# A nanobody against a Nitrospina carrier domain

The nanobody covers a patch of a carrier domain-containing protein from Nitrospina sp., where the N-terminal loop runs alongside helices bearing both charged and hydrophobic side chains. All structures and binding outcomes here are computed rather than measured.

Target sequence: MSNVEIDREKIVSELIHFFQTEFPNPGIELTRTSDLPSLFLIDSLRVLTTVIHLEQQFGISLVESDINADIFQNIESLTNFVLTKLSTT

Starting nanobody: QVQLVESGGGSVQAGGSLRLSCAASGKTSLIGTVGWFRQAPGKEREGVAALNVEDGNTYYADSVKGRFTVSLDNAKNTVYLQMNSLKPEDTALYYCAAANRYISSWRTEQAYGYWGQGTQVTVSA

Folding the sequences together gives this model.
Amino acid sequence: MSNVEIDREKIVSELIHFFQTEFPNPGIELTRTSDLPSLFLIDSLRVLTTVIHLEQQFGISLVESDINADIFQNIESLTNFVLTKLSTT
Amino acid sequence: QVQLVESGGGSVQAGGSLRLSCAASGKTSLIGTVGWFRQAPGKEREGVAALNVEDGNTYYADSVKGRFTVSLDNAKNTVYLQMNSLKPEDTALYYCAAANRYISSWRTEQAYGYWGQGTQVTVSA
């Protein structure tokens, strides 16, 4: 039985690109473990913008319980969340 | 979100040609790969050919290499399967299917989240 393979690195690179272009933060090197709430997601508009991007770019749906500090902590946690949504269809 | 409609099936004699069409509608920006699958009576469904719409790469099962060609018409959001030198063993119900941009497999049917209804191809000896 074949397993479905998802390109994790494509997701990571696209998320990094999104934060760097939508929420420029000069002098900060964005890595997979960079703290998104303190560095990029400083207000509710930015969180909403990110939710819309996740839904549109990845073709996934978020519910209110998905919008939380654990999932939005860093690129790694967002990537894991996107992987989970893509694999449960 | 994405709907796929096949057309172009029918009956031909061995050695003949058919062109199948797979028209995509809805949120087609989510599509990364379009694949063709077929299921002959009493057999499991198998991958036949695929096209990655982002880089243009094509993939074929060994049984159809050199006889089948997959292509894309971006203006019509349609993928074609040109089937030449058809054999009776090509008789099957043919499906087009689409996988999202983040799936890396071309041949595994579980990788494809969107499926057409199927179009019958019958090749008589």

Numbering is sequential along each chain, with no antibody scheme. The binder's CDR3 pairs its backbone with target Glu5 and Asp7 and sets Tyr102 against the helices. CDR1 meets target Gln56 and Gly59, and CDR2 reaches target Lys10. Every substitution is made in the incumbent, the best nanobody so far.

## Glu54 to Ala, Tyr102 to Trp

Changing Glu54 to Ala and Tyr102 to Trp gives a large predicted loss. In CDR2, Glu54 forms a salt bridge with target Lys10, while Tyr102 nestles among target Lys10, Ile11, Glu14, Phe58 and Leu86. The variant has no reliable placement, and either the missing charge or the bulkier ring could be responsible.

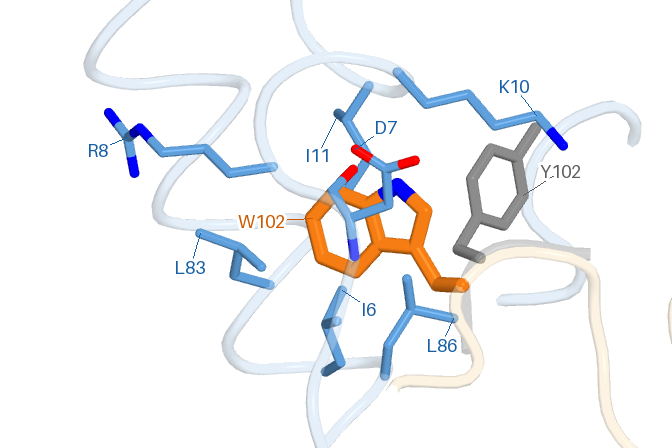
Tyr102 to Trp, overlaid on the incumbent's pose, with the old side chain gray, the new one orange and target residues including Lys10, Ile11 and Leu86 blue. Throughout, dashed lines are the polar contacts of just the one model drawn; the description keeps to bonds found in a majority of the models.

## Glu54 to Arg, Ser105 to Tyr

With Glu54 to Arg and Ser105 to Tyr, the nanobody is expected to be a much weaker binder. Its bound position is uncertain. Arginine may repel target Lys10, and tyrosine may crowd a CDR3 site where serine only grazes target Asn3 and Glu5.

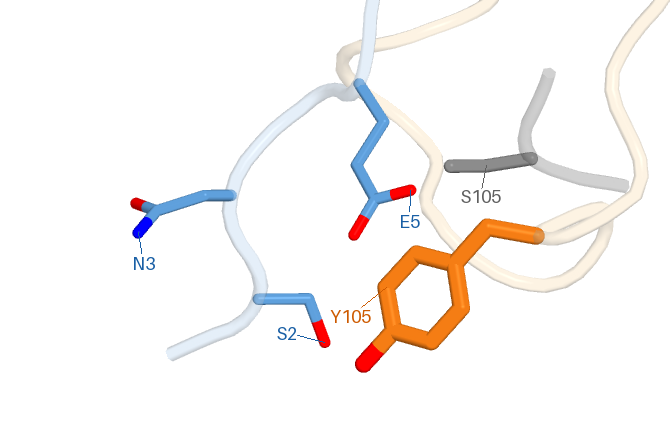
Ser105 to Tyr, overlaid on the incumbent's pose beside target Ser2, Asn3 and Glu5.

## Ser104 to Gly, Gln110 to Ala

The modelled interface deteriorates sharply with Ser104 to Gly and Gln110 to Ala, both in CDR3. Ser104 hydrogen-bonds to the backbone of target Glu5 through both its backbone and its hydroxyl, whereas Gln110 merely brushes target Val4. No convincing complex emerges, perhaps because glycine loosens the paired backbone.

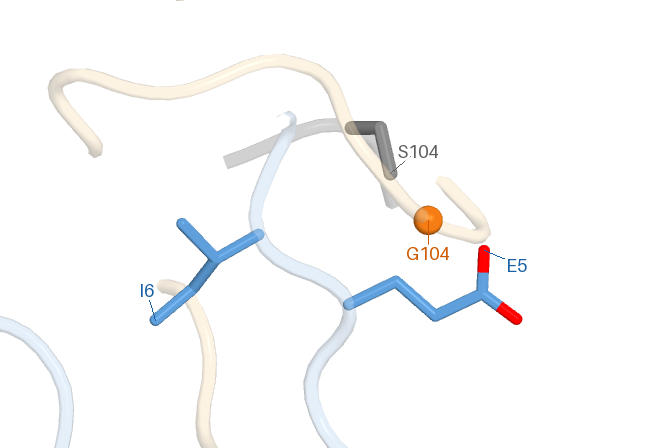
Ser104 to Gly, overlaid on the incumbent's pose beside target Glu5 and Ile6.

## Asn100 to Tyr, Ile103 to Trp

Asn100 to Tyr with Ile103 to Trp makes a far poorer predicted binder. In the incumbent's CDR3, Asn100 skims target Leu86 and Ile103 rests on target Val4. Two large aromatics may not fit here, though the variant's geometry is too uncertain to tell.

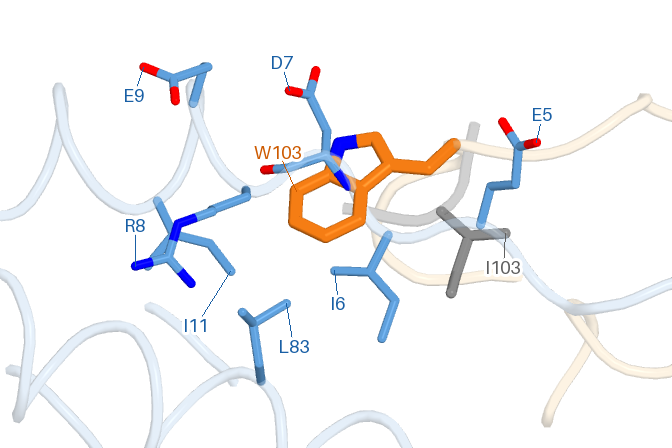
Ile103 to Trp, overlaid on the incumbent's pose near target Glu5, Ile6 and Asp7.

## Glu54 to Gly, Ile103 to His

The predicted effect of Glu54 to Gly and Ile103 to His is strongly negative. The pair removes the charge facing target Lys10 and offers target Val4 a polar ring in place of an aliphatic partner. Either could explain why no dependable pose is found.

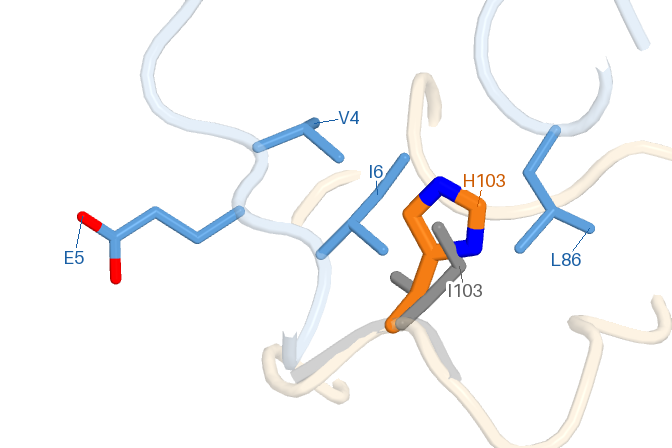
Ile103 to His, with target Val4, Glu5, Ile6 and Leu86.

## Thr108 to Ser

Thr108 to Ser, in CDR3, brings a predicted loss. Threonine packs against target Ser2, while serine makes only glancing contact with target Val4. Binder Ser105 gains a hydrogen bond to the backbone of target Asn3, apparently too little to replace the methyl group's packing.

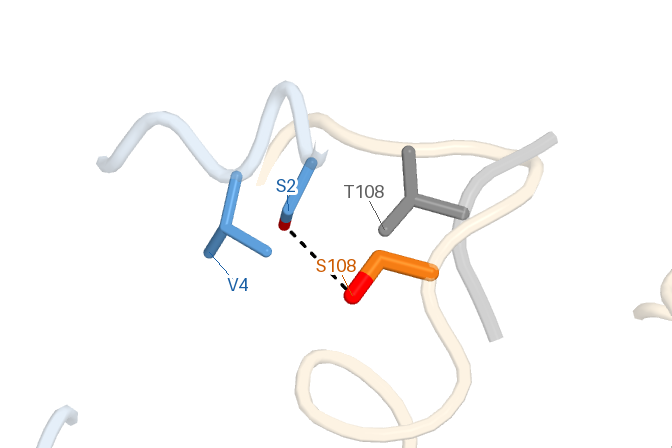
Thr108 to Ser, with target Ser2 and Val4.

## Tyr102 to Ile, Thr108 to Gly

Combining Tyr102 to Ile with Thr108 to Gly is expected to give a much weaker binder. The variant cannot be placed with confidence. A branched chain probably cannot reproduce the ring's broad contact with the helices, and glycine leaves no side chain for target Ser2.

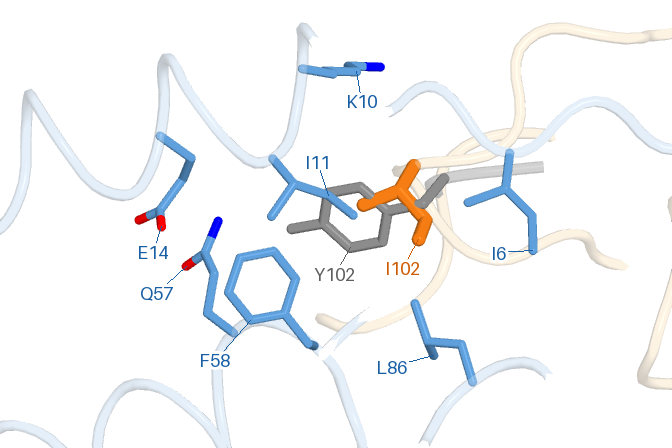
Tyr102 to Ile, with target Lys10, Ile11, Glu14, Phe58 and Leu86.

## Arg101 to Gln, Tyr102 to Trp

Arg101 to Gln and Tyr102 to Trp produce a large predicted loss. Arg101, in CDR3, forms a salt bridge with target Glu14 and a backbone hydrogen bond to target Lys10. Lost charge and added bulk are both plausible causes, with no trustworthy pose to distinguish them.

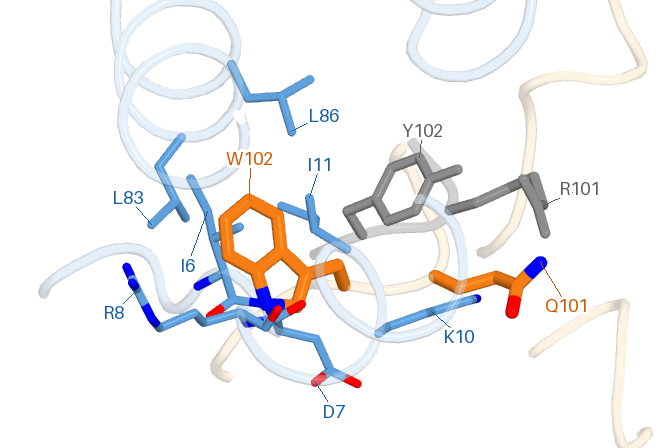
Tyr102 to Trp and Arg101 to Gln, overlaid on the incumbent's pose near target Asp7, Lys10 and Ile11.

## Lys27 to His, Ser104 to Lys

With Lys27 to His and Ser104 to Lys, the modelled interface improves. In CDR1, histidine loses lysine's hydrogen bond to the backbone of target Gln56. Lys104 keeps the backbone pairing with target Glu5 and now lies against target Glu5 and Asp7. A long, positive side chain should suit that acidic stretch, although neither substitution is tested alone. This variant becomes the incumbent.

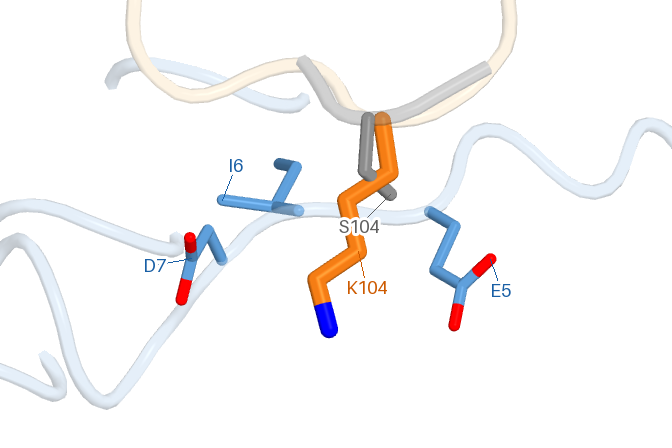
Ser104 to Lys, with target Glu5, Ile6 and Asp7.

## Arg101 to Asn

Arg101 to Asn alone yields a far poorer predicted binder. No reliable complex is modelled. Asparagine is short and neutral, which suggests that arginine's reach to target Glu14 outweighs any repulsion from nearby target Lys10.

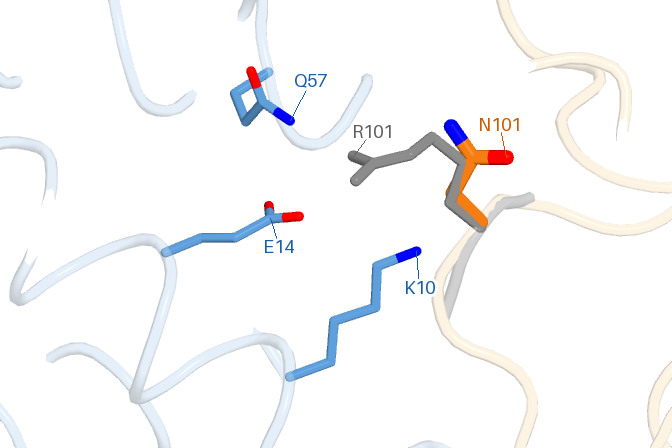
Arg101 to Asn, with target Lys10, Glu14 and Gln57.

## Tyr102 to Glu, Ala111 to Tyr

For Tyr102 to Glu with Ala111 to Tyr, the predicted effect is strongly negative. The pose is unresolved, but glutamate would bring a charge among hydrophobic residues and close to target Glu14. Tyrosine may also overfill the space where Ala111, in CDR3, meets target Val4.

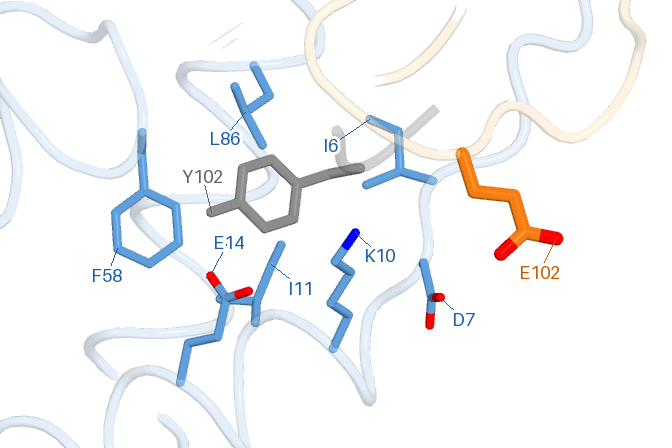
Tyr102 to Glu, overlaid on the incumbent's pose among target Ile11, Glu14, Phe58 and Leu86.

## Arg101 to Lys, Tyr102 to Phe

The modelled interface deteriorates with Arg101 to Lys and Tyr102 to Phe. Lysine keeps the backbone hydrogen bond to target Lys10 but loses the salt bridge to target Glu14, so charge alone may not suffice. Phenylalanine retains most of the ring's packing but gives up target Leu86 and the hydrogen bonds to target Glu14 and Gln57. Binder Asn100 gains a hydrogen bond to the backbone of target Phe58 without rescuing the pair.

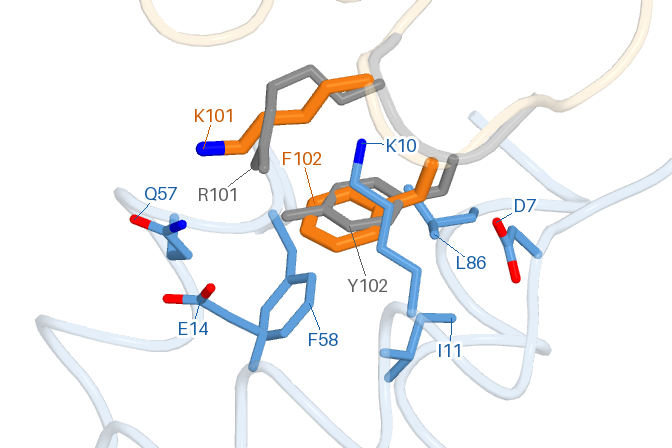
Tyr102 to Phe and Arg101 to Lys, with target Lys10, Glu14, Gln57 and Phe58.

## Ile103 to Val

Ile103 to Val gives a predicted gain and is carried forward. Both side chains sit against target Val4, so the contacts do not explain the difference. The smaller one may simply fit more easily beside the loop.

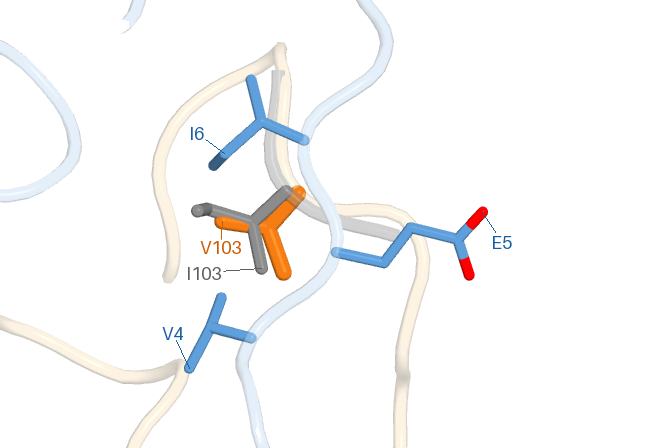
Ile103 to Val, with target Val4, Glu5 and Ile6.

## Leu30 to Val, Tyr102 to Phe

The variant with Leu30 to Val and Tyr102 to Phe is expected to be a stronger binder and becomes the incumbent. Val30, in CDR1, keeps leucine's contact with target Gly59. Phe102 sheds the hydroxyl's hydrogen bonds but preserves the ring's packing, including target Leu86. Binder His27 and Ser29 gain hydrogen bonds to the backbone of target Gln56, as does binder Asn100 to that of target Phe58.

The trimmed side chains may let the loops settle closer. Since phenylalanine is acceptable here, Arg101 to Lys looks the likelier cause of the earlier loss.

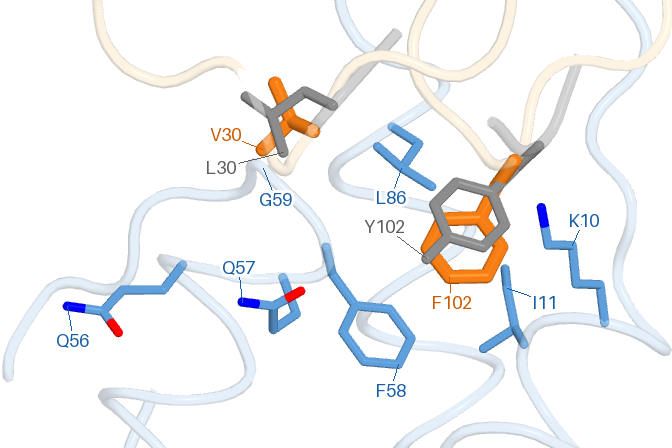
Tyr102 to Phe and Leu30 to Val, with target Ile11, Gln56, Phe58, Gly59 and Leu86.

## His27 to Arg, Phe102 to Trp

His27 to Arg with Phe102 to Trp causes a large predicted loss. Arginine keeps the hydrogen bond to target Gln56 but not the packing against it. Tryptophan adds contact with target Gln57, yet binder Ser29 and Asn100 lose their hydrogen bonds and Val30 leaves target Gly59.

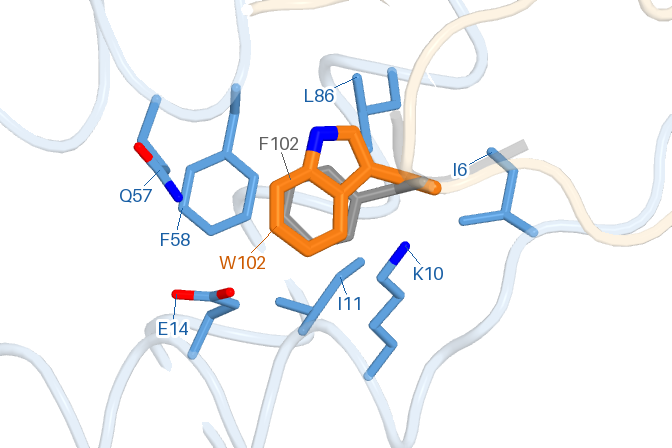
Phe102 to Trp, with target Ile11, Glu14, Gln57 and Phe58.

## Ser105 to Lys, Gln110 to Ile

Ser105 to Lys and Gln110 to Ile make a much poorer predicted binder. Both positions go from marginal contact to packing, on target Glu5 and Val4 respectively, while binder Ser29 loses its hydrogen bond to target Gln56. These changes hardly account for so large an effect.

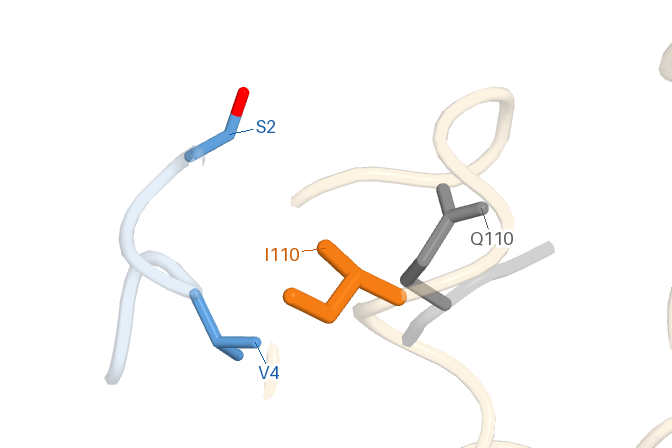
Gln110 to Ile, with target Ser2 and Val4.

## Phe102 to Trp

On its own, Phe102 to Trp has a strongly negative predicted effect. The indole keeps phenylalanine's contacts and adds target Gln57, but binder Ser29, Val30 and Asn100 again lose their interactions. Tryptophan is thus sufficient for the loss, probably because it props the neighbouring residues away from the target.

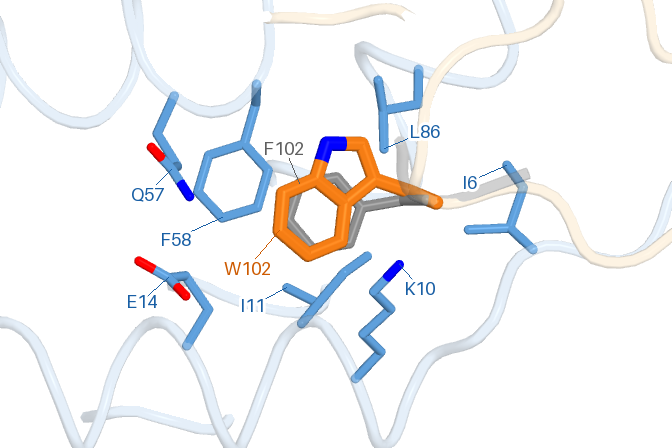
Phe102 to Trp, with target Lys10, Ile11, Gln57, Phe58 and Leu86.

## The final design and what the target favors

The best design combines Lys27 to His, Leu30 to Val, Tyr102 to Phe, Ile103 to Val and Ser104 to Lys. It is a far better predicted binder than the start, with a confidently modelled interface in which Lys104 also forms a salt bridge with target Glu5.

Final nanobody: QVQLVESGGGSVQAGGSLRLSCAASGHTSVIGTVGWFRQAPGKEREGVAALNVEDGNTYYADSVKGRFTVSLDNAKNTVYLQMNSLKPEDTALYYCAAANRFVKSWRTEQAYGYWGQGTQVTVSA

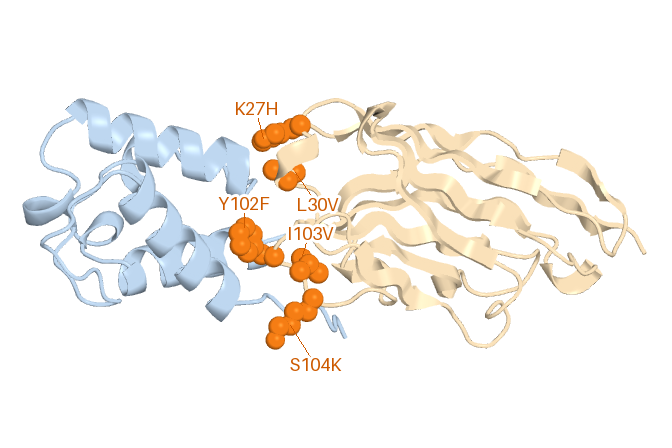
The final complex, with the target pale blue, the binder pale orange and side chains that differ from the start as orange spheres.

The predictions favor a CDR3 that pairs its backbone with target Glu5 and Asp7, with binder positions 101 to 104 carrying the interface. They prefer arginine at 101 to reach target Glu14, a phenyl ring at 102 against the helices, and a small aliphatic residue at 103 on target Val4. Lysine at 104 and valine at 30 are favored too, though each only as part of a pair, with CDR1 hydrogen-bonding to the backbone of target Gln56.

Binder Thr108 is worth keeping, and probably Glu54 opposite target Lys10, although it is never changed alone. The predictions argue against replacing Arg101, against tryptophan at 102 and, less directly, against non-aromatic residues there or added bulk elsewhere in CDR3. On this surface they reward a close fit of the loops together more than extra contact from a larger side chain.